Changes to a nanobody against Woesebacteria TsaB

The target is TsaB, the dimerization subunit of the tRNA (adenosine(37)-N6)-threonylcarbamoyltransferase complex, from Candidatus Woesebacteria. The binder is a 126-residue nanobody that starts out with no reliably modelled position on the target. Every structure and binding effect described here is inferred by computation, and none is measured.

Target sequence: MKLYIDTSNSQNIKIILDEEVFETQSHKNSSQFLLSFIDESLKKKKKKIRDIKSIEVNVGPGSFTGLRVGVSVANILGYELNIPVNGVDIKTKKYLNIKYE

Starting nanobody: QVQLVESGGGLVQAGDSLRLSCAASGRTDSSSFIGWFRQALGKEREFVAVIAMGFSFTYYTDSVKGRFTISRDNAKNTVYLQMNSLKPEDTAVYYCARADKGSGSLRNFGDTVDYWGQGTQVTVSS

Co-folded model of the target and the binder:
Amino acid sequence: MKLYIDTSNSQNIKIILDEEVFETQSHKNSSQFLLSFIDESLKKKKKKIRDIKSIEVNVGPGSFTGLRVGVSVANILGYELNIPVNGVDIKTKKYLNIKYE
Amino acid sequence: QVQLVESGGGLVQAGDSLRLSCAASGRTDSSSFIGWFRQALGKEREFVAVIAMGFSFTYYTDSVKGRFTISRDNAKNTVYLQMNSLKPEDTAVYYCARADKGSGSLRNFGDTVDYWGQGTQVTVSS
Repeated sequence: MKLYIDTSNSQNIKIILDEEVFETQSHKNSSQFLLSFIDESLKKKKKKIRDIKSIEVNVGPGSFTGLRVGVSVANILGYELNIPVNGVDIKTKKYLNIKYE
Repeated sequence: QVQLVESGGGLVQAGDSLRLSCAASGRTDSSSFIGWFRQALGKEREFVAVIAMGFSFTYYTDSVKGRFTISRDNAKNTVYLQMNSLKPEDTAVYYCARADKGSGSLRNFGDTVDYWGQGTQVTVSS
């Protein structure tokens, strides 16, 4: 499945799994919270983290603090699962960086 | 406050191509979705295609896959629908729509639309 991550709004988190949107409000937009929300959403679809085969993440425009969290989690997952992020093989380029995008 | 203006409709023959444009005025953020619906005479309005404004996500109804392509130009705040290999059954009023999609299936995108355009007529003769 493909995971879409959108943390461009500082007050909420959106992800898309299999064309279904999961959304939650967050006053503390952290990598730990986003990872927990992704795992919780996967469980609702009876899926596991290893079922993710590619990731797309919103790199902007939007909240810098929010975008940083989304990009960080996407990079971590892309590296650990050995899957592309925004069409890029993370092992080859190491990381996406929102400071330049 | 967002306004959506469709253009590019017209009368064409089966097999022809047509490109619709949806110009958005007002603020459109990267977390929103813009899409197209159509309504044939005597039928309910149906979903055609949607594009995310912040990443490469697109989604199409089955009847247009491989023939229609949705795209965007963020510099112009414009979304396009390229319609190839047009059929008489594609005849409809085409509406542009915008939503800040909440939780739920994107097959139900219409349930979260907050702005509609006025529509543009597409007529495909045999």

Residues are numbered sequentially along each chain, without an antibody numbering scheme. Changes are always to the nanobody, and each design is built on and compared with the current lead, initially the starting sequence.

Design 1 makes the change G104R in CDR3 and is predicted to bind worse. Arginine puts a long, charged side chain where glycine had none, and it restricts the backbone. Neither version settles into a dependable position, so there are no contacts to explain the drop. G104 stays.

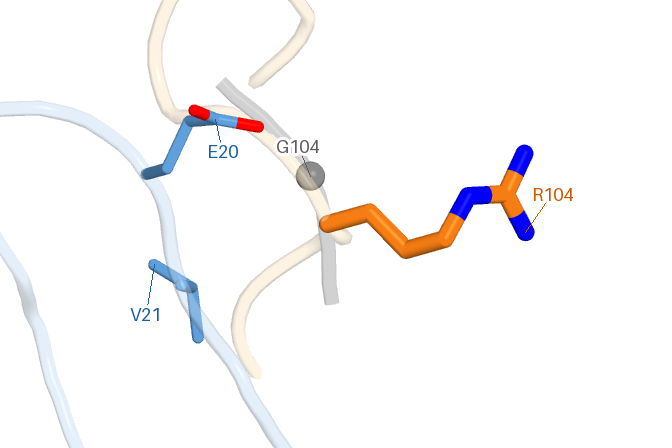
G104R is shown near target E20 and V21, with old side chains in gray, new ones in orange and target residues in blue. Here and below, any dashes link polar atoms that lie close in one sampled model; a bond that most other predictions lack is treated as absent in the text.

Design 2 combines S31Y+S103M, in CDR1 and CDR3, and underperforms in silico. Two small hydroxyl side chains give way to larger, more hydrophobic ones. The placement remains uncertain, and the decline cannot be assigned to either change. Both serines are kept.

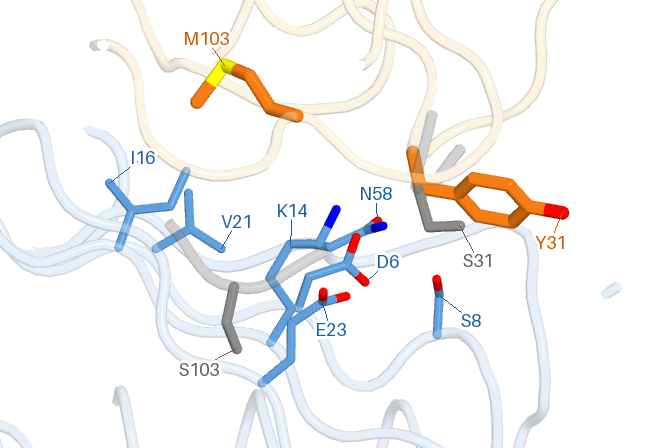
S31Y+S103M is shown with target D6, S8, K14, I16, V21, E23 and N58.

With F55R+S103T in design 3, predicted affinity is about the same. An aromatic ring in CDR2 becomes a positive side chain, and the CDR3 serine gains a methyl group. With no well-defined interface before or after, the tie says little about what either position needs. The current lead is unchanged.

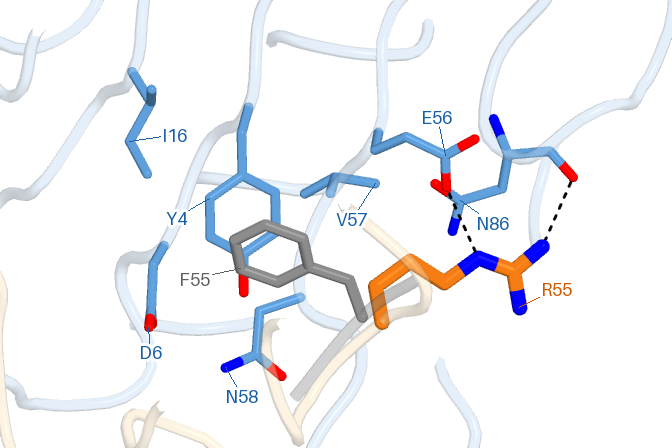
F55R is shown with target Y4, D6, I16, E56, V57, N58 and N86.

Design 4, F57Q+G104D, is inferior by the score. It replaces a CDR2 ring with a polar amide and puts a negative charge in CDR3, and the model still cannot place the binder with confidence. Both replacements of G104 so far accompany a decline, though here F57Q could be responsible. Neither change is kept.

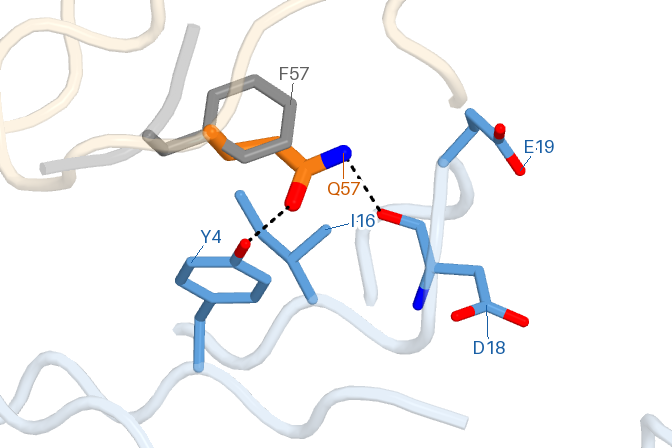
F57Q is shown with target Y4, I16, D18 and E19.

Design 5 tries S103A alone, which is predicted to diminish binding. Only a hydroxyl is removed from CDR3, suggesting that this group has some value, but the binding geometry is too uncertain to identify a partner for it. The starting sequence remains the current lead.

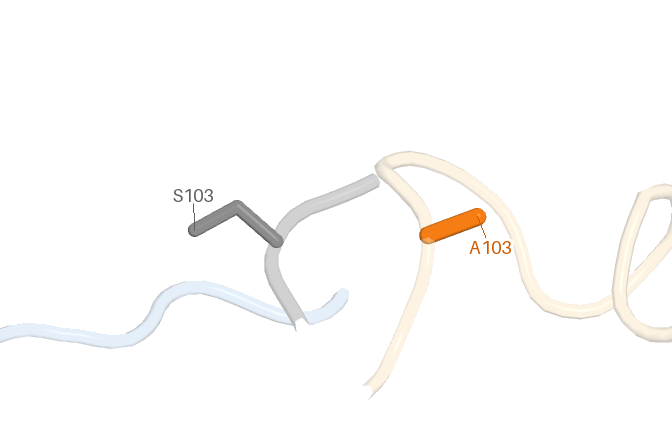
S103A is shown with the old binder laid onto the new pose, and no target residue is close enough to be drawn.

Design 6 introduces S105Y in CDR3, and predicted affinity is higher. The nanobody now takes up a well-defined position, with Y105 lying against E20 on a target strand and hydrogen bonding to it. Tyrosine reaches much farther than serine and offers both a flat face for the glutamate's methylene groups and a hydrogen-bond donor. That combination may help anchor the loop. This design becomes the current lead.

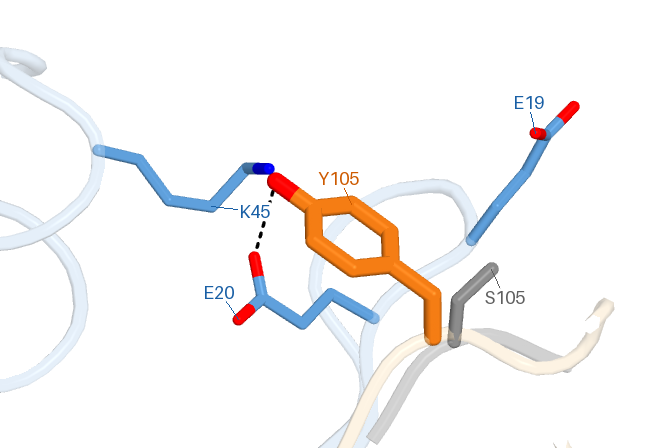
S105Y is shown with target E19, E20 and K45.

Design 7 changes CDR2 with F57L and outperforms the current lead in silico by a wide margin. Leucine rests against the same target strand residues as phenylalanine, Y4 and I16. The visible difference is at nearby binder F55, which gains contact with target I5, E56 and V57. A plausible reading is that the smaller side chain still covers the hydrophobic patch while letting F55 seat more fully. L57 is carried forward alongside Y105.

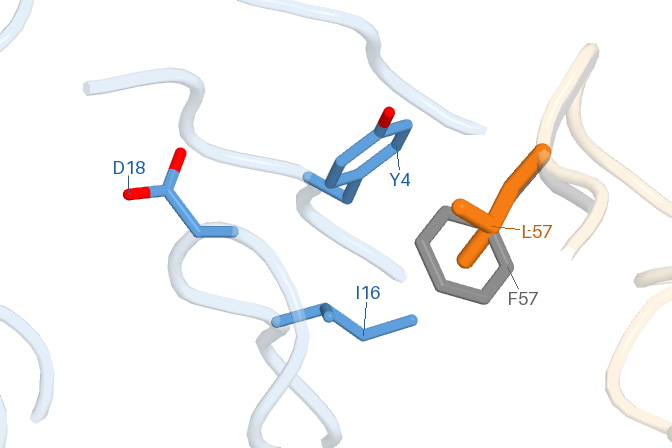
F57L is shown with target Y4, I16 and D18.

In design 8, S56T+K101R is predicted to boost binding. In CDR2, T56 preserves the serine's backbone and side-chain hydrogen bonds to target E56 and adds close packing against that residue, as its extra methyl group would allow. In CDR3, K101 only grazed target N12, E23 and Q25, whereas R101 lies against N12 and E23. Arginine's broad, positive end is a reasonable match for an acidic neighbor, although no salt bridge is modelled. Either change could supply the gain, and both enter the current lead.

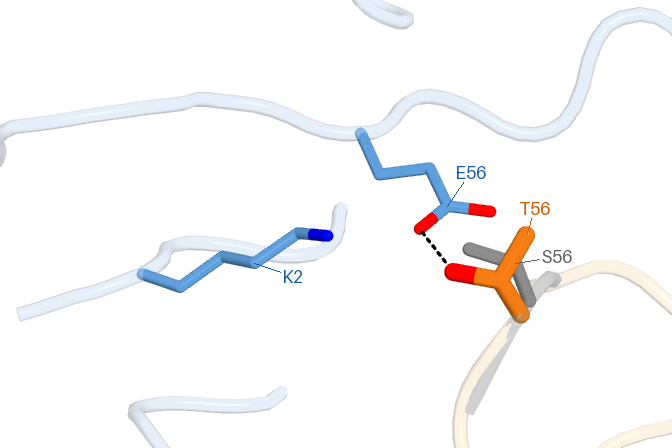
S56T is shown with target K2 and E56.

Design 9 pairs L57K+D100P and is predicted to bind far worse. The binder's placement becomes unreliable again. Lysine brings a charge to the spot where leucine covered target Y4 and I16, a likely mismatch. D100 in CDR3 made only glancing contact with target K14, but proline removes a backbone NH and constrains the loop, so it too could be disruptive. The current lead keeps L57 and D100.

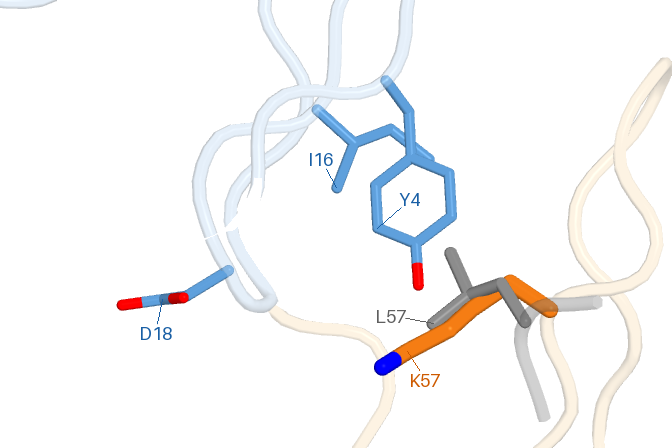
L57K is shown with target Y4, I16 and D18.

Design 10 carries L106H in CDR3, and predicted affinity is much lower. In the current lead, L106 sits against target loop residue E19, and their backbones share a hydrogen bond. With histidine, no dependable complex emerges. Histidine could in principle make the same backbone bond, so the leucine side chain probably matters, perhaps through its fit against E19 or its support of the loop's shape. L106 is retained.

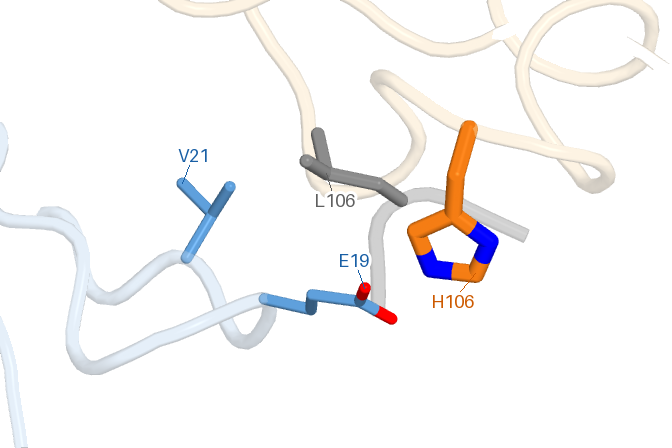
L106H is shown with target E19 and V21.

Design 11, T56S+S103E, is level with the current lead by the score. S56 keeps the hydrogen bonds to target E56 but gives up threonine's packing. Like the serine it replaces, E103 hydrogen bonds to the backbone of target E23, and it also leans against target F22 and E23. Elsewhere, binder F33 loses touch with target V21. The gains and losses may cancel, or each may matter little. T56 and S103 stay.

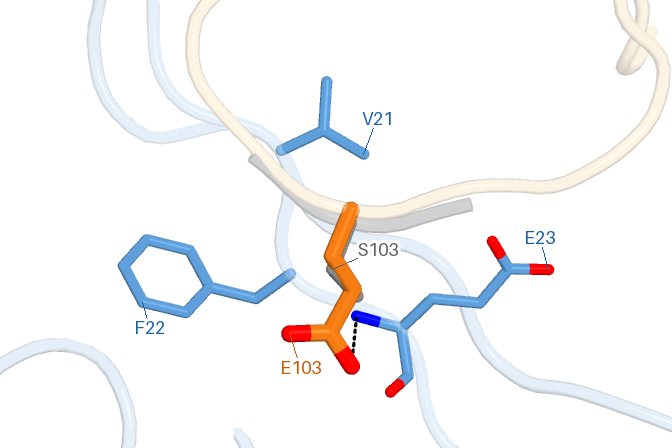
S103E is shown with target V21, F22 and E23.

Design 12 brings in G54A+Y105W and is superior by the score. In CDR2, G54 only brushed target E56 and N58, while alanine provides a methyl group that settles against N58. In CDR3, W105 gives up the tyrosine's hydrogen bond to target E20 but spreads across both E19 and E20. Binder S30 also loses a backbone hydrogen bond to target N58, and binder F33 loses contact with target K14. Added surface contact seems to outweigh these losses, though the two changes cannot be credited separately. The hydrogen bond from position 105 is evidently dispensable in this combination. This design becomes the current lead.

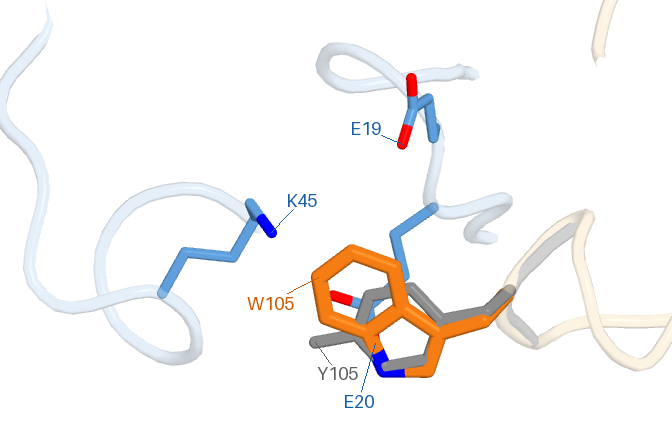
Y105W is shown with target E19, E20 and K45.

Design 13 alters CDR3 with S103W+L106R, and it underperforms badly in silico. The binder shifts on the target. W103 gives up the serine's hydrogen bond to the backbone of target E23 and instead contacts D6, K14, I16 and V21. R106 stays against target E19 and forms a salt bridge with it, but the backbone hydrogen bond between them is gone.

Elsewhere, binder S30 gains contact with target G60, and binder R101 gains a backbone hydrogen bond to target K14. Binder S31 loses its own backbone bond to K14, and binder F33 comes away from target I16 and V21. The tryptophan may be competing for the surface F33 occupied. A salt bridge and new hydrophobic contacts do not appear to repay the disruption, and neither change is kept.

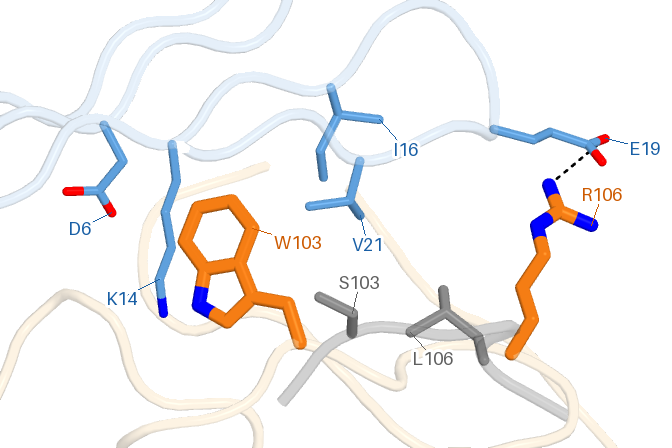
S103W+L106R is shown with target D6, K14, I16, E19 and V21, with the old binder laid onto the new pose.

Design 14 applies F55D+T56H to CDR2 and is predicted to diminish binding sharply. The model can no longer position the nanobody with confidence. In the current lead, F55 nestles among target Y4, I5, D6, I16, E56, V57 and N58. Aspartate removes the ring and brings a negative charge toward the acidic D6 and E56, which is probably costly. Histidine meanwhile replaces the small hydroxyl side chain that bonded to target E56, so the loss may be shared. F55 and T56 are retained.

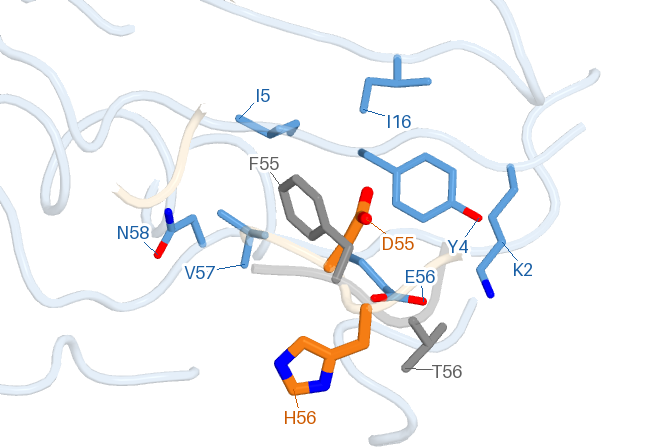
F55D+T56H is shown with target K2, Y4, I5, I16, E56, V57 and N58, with the variant laid onto the earlier design's pose.

For design 15, F33I+L106D, predicted affinity is far lower, and again no trustworthy placement results. In CDR1, F33 had covered target I16 and V21, and isoleucine, though hydrophobic, lacks the ring's reach and flat shape. In CDR3, aspartate would put a negative charge beside target E19 in place of leucine's nonpolar contact. Either change could account for the result, and the current lead stands.

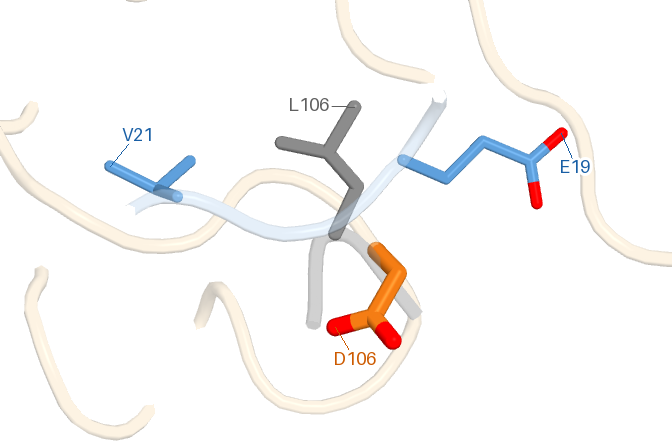
L106D is shown with target E19 and V21, with the variant laid onto the earlier design's pose.

Design 16 makes the chemically conservative pair F33Y+L106I and is predicted to bind much worse. Y33 still touches target I16 but no longer V21, and I106 keeps both the packing and the backbone hydrogen bond with target E19. The larger loss lies elsewhere in CDR3: the backbone of binder D100 releases target K14, while binder G102 and S103 lose their hydrogen bonds to target E23. An added hydroxyl at 33 or a branch closer to the backbone at 106 may be enough to nudge the loop out of alignment, but the pair does not reveal which. Neither is adopted.

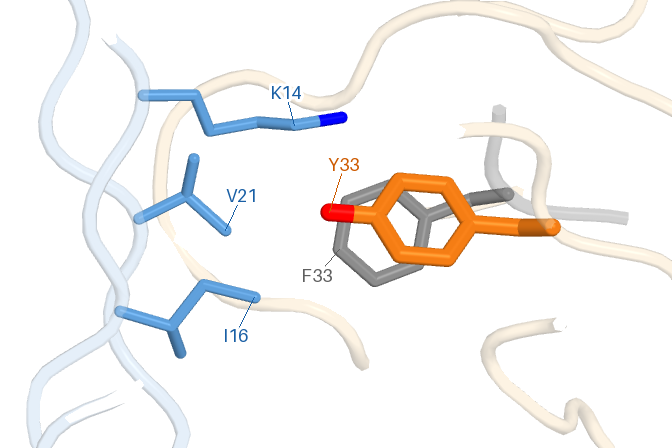
F33Y is shown with target K14, I16 and V21.

The best design overall is design 12, which carries G54A+S56T+F57L+K101R+S105W relative to the start. It is predicted to bind far better than the starting nanobody, and its modelled interface is confident.

Final nanobody: QVQLVESGGGLVQAGDSLRLSCAASGRTDSSSFIGWFRQALGKEREFVAVIAMAFTLTYYTDSVKGRFTISRDNAKNTVYLQMNSLKPEDTAVYYCARADRGSGWLRNFGDTVDYWGQGTQVTVSS

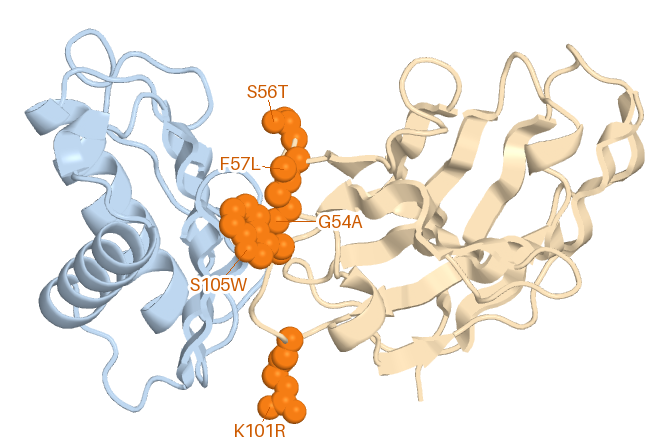
The whole final complex is shown with the target in pale blue, the binder in pale orange and the side chains that differ from the start as orange spheres.

The predictions favor a binder that covers the target's hydrophobic strand surface with CDR2 and runs CDR3 along target residues 19 to 23. In CDR2, they favor an aromatic F55 seated among target Y4, I16, V57 and their neighbors, with the smaller, nonpolar L57 beside it on Y4 and I16. Position 56 suits a small hydroxyl side chain that bonds to target E56, and alanine at 54 fits against target N58. In CDR1, phenylalanine at 33 covers target I16 and V21, while S30 bonds to target N58 and the P61 backbone, and the S31 backbone bonds to target K14.

In CDR3, much of the modelled hydrogen bonding involves the main chain. Binder D100 bonds to target K14, G102 and S103 to E23, G104 to V21, and L106 to E19. Around this arrangement the predictions favor arginine at 101 against target E23, glycine at 104, a large aromatic at 105 over target E19 and E20, and leucine at 106. Binder Y59 adds contact with target E19. Position 103 can keep its bond to the target backbone as serine or glutamate.

The clearest thing to avoid is replacing L106, since every design that does so is predicted to bind far worse, although only histidine is tested alone. The predictions also caution against charge at 55 or 57 once the interface has formed, proline at 100, histidine at 56, tryptophan at 103 and substitutions at 33, with the evidence for each coming from paired changes. On this target they favor closer packing that leaves the CDR3 backbone in register.